User: The target is a PilZ domain-containing protein from Erythrobacteraceae.

Target sequence: MELRREQRYSISVRGRYRKGTGVRFDIAIKDLSEYGCQFADLVGRVSQGDQITVRVGEVGPIAAQVKWIERRQAGVEFDQPLHPSVLEHIIAEGGNNEKVA

Starting binder: MTKEEFWDKIDEVADEARKLNKKFNFQVVFTPEGKPRLFVFPAYDKNLVLSEEDKKFMERFEKEAEKYIEEYEASQ

Predicted starting complex, target first:
Amino acid sequence: MELRREQRYSISVRGRYRKGTGVRFDIAIKDLSEYGCQFADLVGRVSQGDQITVRVGEVGPIAAQVKWIERRQAGVEFDQPLHPSVLEHIIAEGGNNEKVA
Amino acid sequence: MTKEEFWDKIDEVADEARKLNKKFNFQVVFTPEGKPRLFVFPAYDKNLVLSEEDKKFMERFEKEAEKYIEEYEASQ
Repeated sequence: MELRREQRYSISVRGRYRKGTGVRFDIAIKDLSEYGCQFADLVGRVSQGDQITVRVGEVGPIAAQVKWIERRQAGVEFDQPLHPSVLEHIIAEGGNNEKVA
Repeated sequence: MTKEEFWDKIDEVADEARKLNKKFNFQVVFTPEGKPRLFVFPAYDKNLVLSEEDKKFMERFEKEAEKYIEEYEASQ
């Protein structure tokens, strides 16, 4: 694992986000890296530039900023990169939470 | 304490900590057994220097989060 600079993981994990002290909204996380993620925002409540807190599966809180919105997708950049151990945990747990059925 | 109430408390702790000191992060991770675990780590910056005040700050919020973890587990 010595030569990877930027690695995205295509995952399917449920999560939640919250803006400020408001309520949390469910999201479906599609893509994840140390630096950010992409999720489906079916309700369309985020706006570009929003500061939000994300929970990926049962891992959080992760501070992030909404960088772009395109149709029903939002891309966020984490305020700080995820620790490798936290990222590895999410990737290892991602399929388990989704595939409980 | 419900899991949703627990996350509310943890979110509050994290928000306050970030407003006061941006040199560290923490996250809670639930194990497959449903046990919350706290991870506390400095921000990614090789030039980061933690003063004694920074270390006391980290300990304060670590203790606060651990109290909610204990409260949650006790209620299960």

Model: The structures and binding effects that follow, however plausible, are computed rather than measured.

User: Gain, loss or wash if the binder has phenylalanine in place of Trp7, tyrosine in place of Asp8, proline in place of Arg18 and methionine in place of Lys22?

Model: A predicted loss. In the binder's first helix, Phe7 misses Trp7's contacts with target Val59 and Gly60, Tyr8 forfeits a salt bridge to target Arg24, and Pro18 loses one to target Asp79. Proline may also strain the helix.

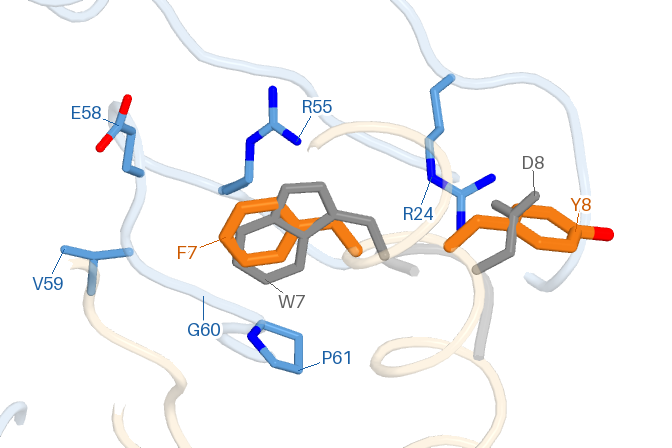
Phenylalanine in place of Trp7 and tyrosine in place of Asp8 near target Arg24, Arg55 and Glu58, with old side chains gray, new ones orange and target residues blue. The close-ups each come from a single predicted structure, whose polar contacts are dashed; a bond that most other predictions lack is treated as absent in the text.

User: Could lysine in place of Glu4, phenylalanine in place of Ile10, aspartate in place of Arg18 and tyrosine in place of Phe41 loosen the grip?

Model: No, the modelled grip holds about level. Binder positions 4 and 18 lose their salt bridges, while Tyr41, on the second strand, adds a hydrogen bond to the backbone of target His83. These effects may cancel.

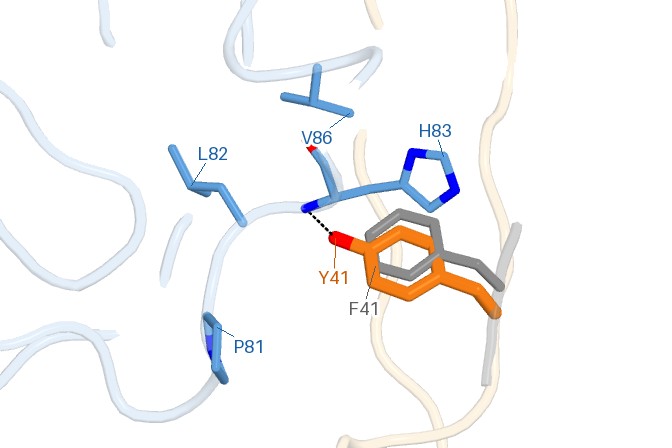
Tyrosine in place of Phe41, beside target His83.

User: Does binding go down with lysine in place of Pro32 and tyrosine in place of Phe41?

Model: No, predicted binding goes up, and this mutant becomes the baseline. Tyr41 keeps the ring contact with target His83 and again bonds to its backbone. Lys32, in a loop, only grazes target Glu93, as proline does. The credit cannot be split between them.

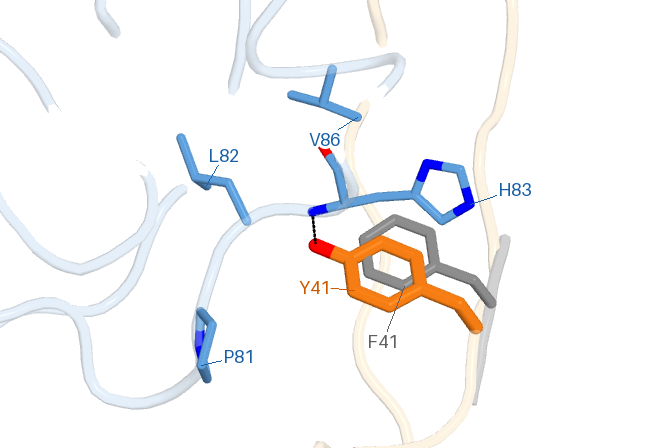
Tyrosine in place of Phe41, near target His83 and Val86.

User: Do aspartate in place of Glu4 and threonine in place of Gln27 leave binding intact?

Model: No, they impair predicted binding. Both side chains are shorter. Asp4 loses the salt bridges to target Arg16, Arg24 and Arg55. Thr27, on the first strand, still bonds to target Pro61's backbone but no longer reaches target Ile62.

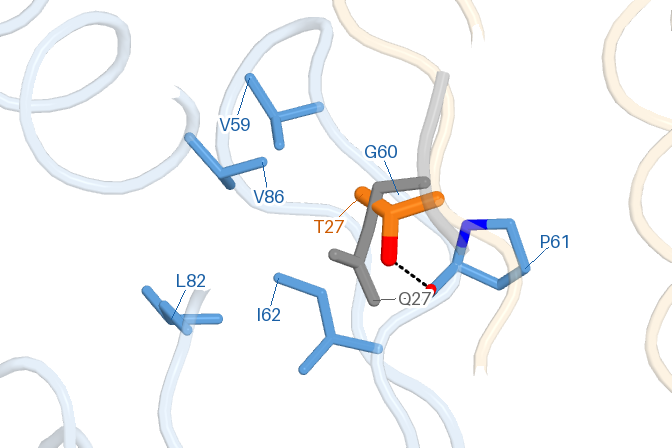
Threonine in place of Gln27, near target Pro61 and Ile62.

User: Gain, loss or no change from glutamine in place of Asp8, glutamate in place of Val29, histidine in place of Tyr41 and serine in place of Ala43?

Model: A computed loss. Glu29 puts a charge against target Val59, a plausibly poor match. Gln8 reduces the salt bridge with target Arg24 to a hydrogen bond, His41 shifts its bond to target Pro81's backbone, and Ser43 lets go of target Gln80.

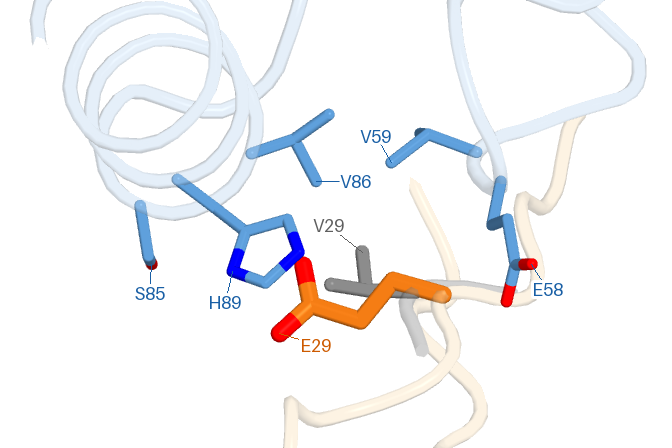
Glutamate in place of Val29, near target Val59 and His89.

User: Is the baseline improved by glutamine in place of Lys3, alanine in place of Val29, asparagine in place of Phe30 and glycine in place of Ala43?

Model: No, it's a predicted step backward. Target Glu58 keeps its backbone bond to binder position 30 but loses the phenyl ring's cover and Lys3's salt bridge. Ala29 and Gly43 also retreat from target Val59 and Gln80, respectively.

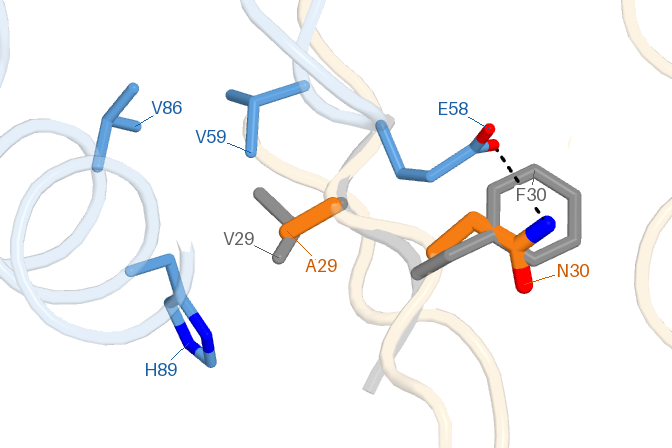
Alanine in place of Val29 and asparagine in place of Phe30, near target Glu58, Val59 and His89.

User: Quick check on asparagine in place of Asp8, glycine in place of Val29, tyrosine in place of Asp45 and arginine in place of Lys67: gain, loss or wash?

Model: A predicted gain, making this the baseline. Asn8 hydrogen-bonds to target Arg24, while Tyr45 and Arg67 make no lasting contact. Gly29 gives up valine's packing against target Val59 and His89, yet binder Lys32 gains a backbone bond to target Glu93, and Tyr41 reaches target Val86. Removing the side chain may let the binder settle closer, though glycine is not tested alone.

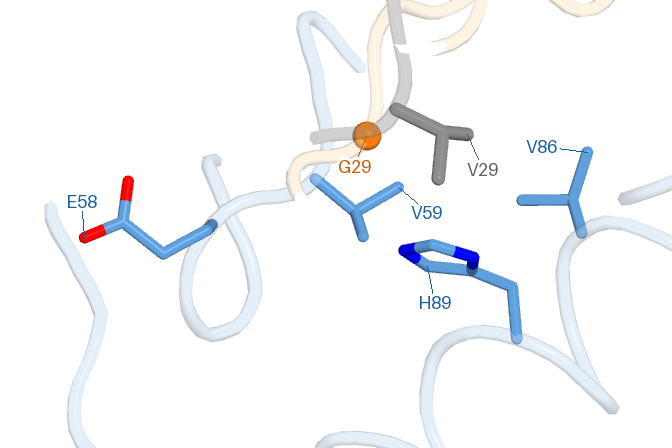
Glycine in place of Val29, facing target Val59 and His89.

User: Could leucine in place of Glu4, tyrosine in place of Phe26, arginine in place of Gly29 and histidine in place of Arg37 cost some grip?

Model: Yes, the modelled grip loosens greatly. Arg29 lies against target Val59 and His89 and bonds to target Ser85, but binder Gln27 loses its bond to target Pro61, and Lys22 and Asn25 lose theirs to target Gln80. Arginine's bulk may displace the strand. The other replaced positions have little contact before or after.

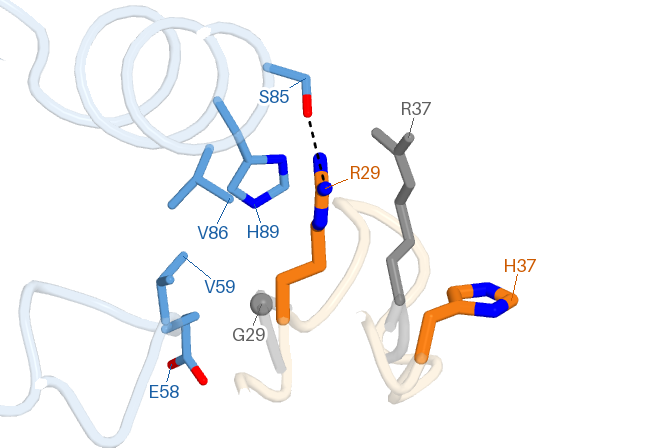
Arginine in place of Gly29 and histidine in place of Arg37, near target Val59, Ser85 and His89.

User: Does binding drop with alanine in place of Lys19 and glutamine in place of Glu71?

Model: No, it is predicted to stay about level. Neither helical position engages the target with either side chain.

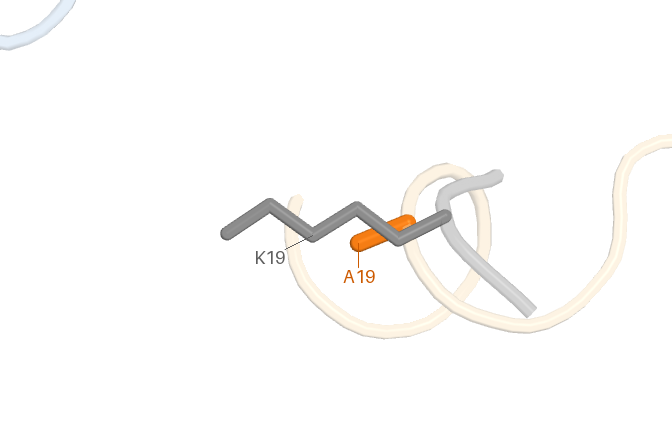
Alanine in place of Lys19, with no target residue near enough to draw.

User: Does binding survive aspartate in place of Asn8, valine in place of Gly29, proline in place of Lys32 and aspartate in place of Tyr45?

Model: It is predicted to weaken. These reversions restore the salt bridge to target Arg24 and valine's packing, but Pro32 loses Lys32's hydrogen bonds to target Ala92 and Glu93. Proline has no backbone NH to donate, which may contribute. Bonds to target Gln80 disappear too.

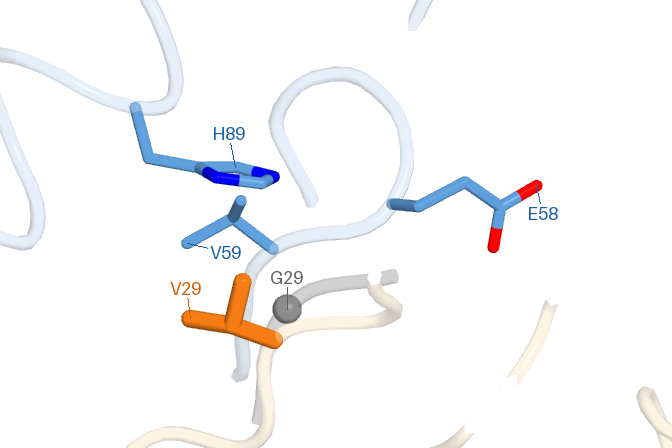
Valine in place of Gly29, near target Val59 and His89.

User: Gain, loss or no change from lysine in place of Asp11 and arginine in place of Ala43?

Model: A large predicted loss, with no reliable binding arrangement. In the baseline, Asp11 pairs with target Arg18 and Arg24, which would probably repel lysine. Arginine may also crowd the spot where Ala43 meets target Gln80.

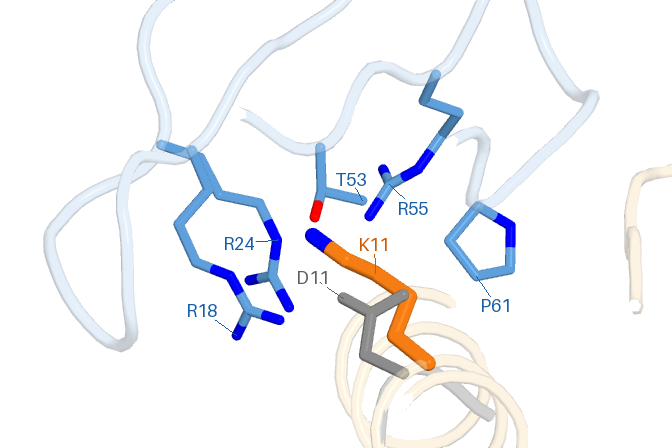
Lysine in place of Asp11, overlaid on the baseline pose near target Arg18 and Arg24.

User: Is it an improvement to have serine in place of Lys22, isoleucine in place of Asn25, arginine in place of Phe30 and isoleucine in place of Lys32?

Model: No, it's a big predicted step backward, and the placement is too uncertain to read new contacts. All the old residues engage the target: Lys22 and Asn25 at its Gln80, Phe30 at its Glu58 and His89, and Lys32 at its Ala92 and Glu93. Disturbing them together may be too much.

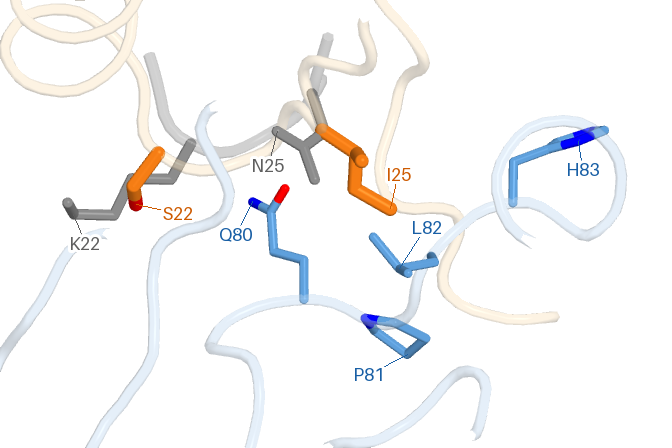
Isoleucine in place of Asn25 and serine in place of Lys22, overlaid on the baseline pose near target Gln80.

User: Gain, loss or wash with histidine in place of Phe39 and glutamate in place of Tyr44?

Model: A computed wash. On the second strand, His39 keeps the ring contacts with target Ser85, Val86 and His89 and adds hydrogen bonds to that serine and histidine. Glu44 largely leaves target Pro81, possibly offsetting any benefit.

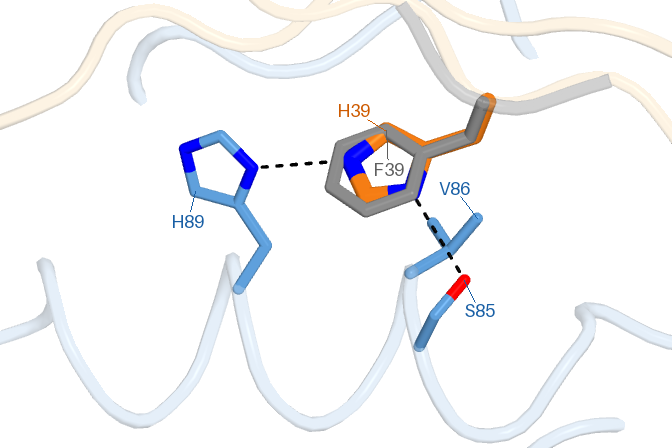
Histidine in place of Phe39, beside target Ser85, Val86 and His89.

User: Could phenylalanine in place of Tyr41 and leucine in place of Phe57 weaken the hold?

Model: No, the predicted hold is much the same. Phe41 loses the bond to target His83's backbone and the contact with target Val86, but still rests against His83. Position 57, in the second helix, stays off the interface. The hydroxyl therefore seems dispensable here.

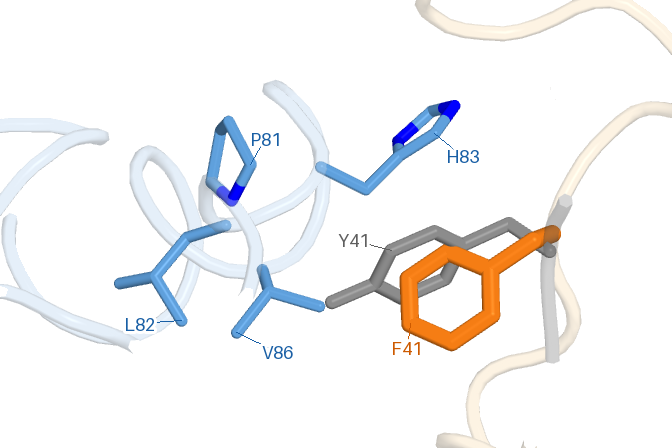
Phenylalanine in place of Tyr41, near target His83 and Val86.

User: Does binding fall with arginine in place of Tyr44 and arginine in place of Lys63?

Model: No, computed binding stays about level. Arg44 abandons tyrosine's contact with target Pro81, suggesting that this loop contact matters little. Position 63 makes no stable contact either way.

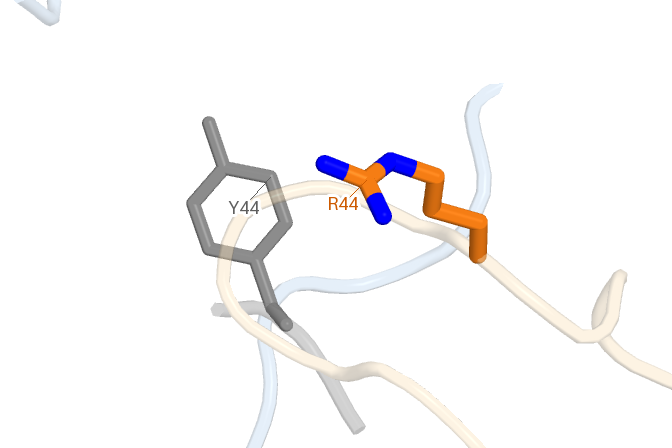
Arginine in place of Tyr44, with the old binder overlaid on the new pose and no target residue near enough to draw.

User: Is binding left intact by tryptophan in place of Glu4, glutamate in place of Gly29, serine in place of Ala43 and arginine in place of Tyr44?

Model: No, predicted binding suffers. Trp4 only brushes the target, but Glu29 bonds to target His89, Ser43 to target Gln80, and Arg44 pairs with target Glu34. Meanwhile binder Lys32, Phe39 and Tyr41 lose contacts with the target's Glu93, His89 and Val86, respectively. Filling position 29 may push that target helix away.

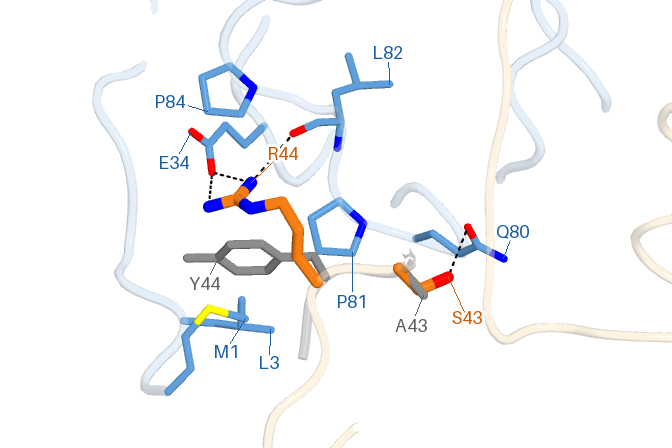
Arginine in place of Tyr44 and serine in place of Ala43, near target Glu34, Gln80 and Pro84.

User: Which design comes out best, and what does this target want?

Model: The best carries Asn8, Gly29, Lys32, Tyr41, Tyr45 and Arg67. Its modelled interface is confident, and it is predicted to bind far better than the starting binder.

Final sequence: MTKEEFWNKIDEVADEARKLNKKFNFQVGFTKEGKPRLFVYPAYYKNLVLSEEDKKFMERFEKEAERYIEEYEASQ

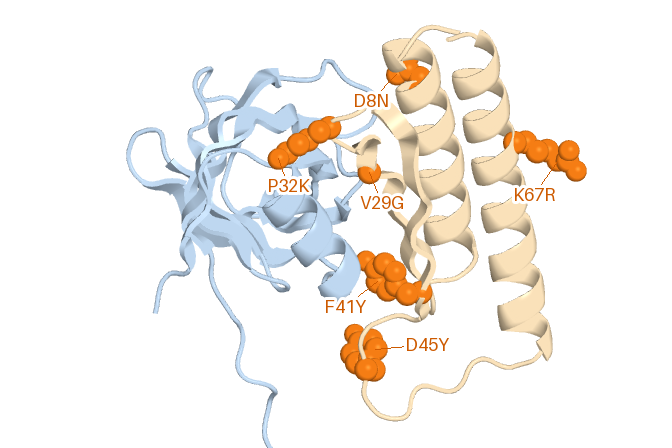
The final complex, with the target pale blue, the binder pale orange and side chains that differ from the start as orange spheres.

The predictions favor a first helix with acidic Asp11 and Asp15 facing target Arg18, a hydrogen-bond partner at position 8 for target Arg24, and Trp7's broad ring across target Arg55 and Glu58 to Gly60. The binder's first strand pairs its backbone with the target through Val28 and Phe30, flanked by the long, polar Gln27. Asn25 and a small residue at 43 meet target Gln80. Along the target's helix and adjoining His83, the favored set is glycine at 29, lysine at 32, and rings at 39 and 41. Binder positions 19, 44, 57, 63 and 71 appear tolerant.

The predictions argue against positive charge at 11, bulky or charged side chains at 29, and a return to proline at 32. Every mutant has several replacements, so these preferences remain inferences.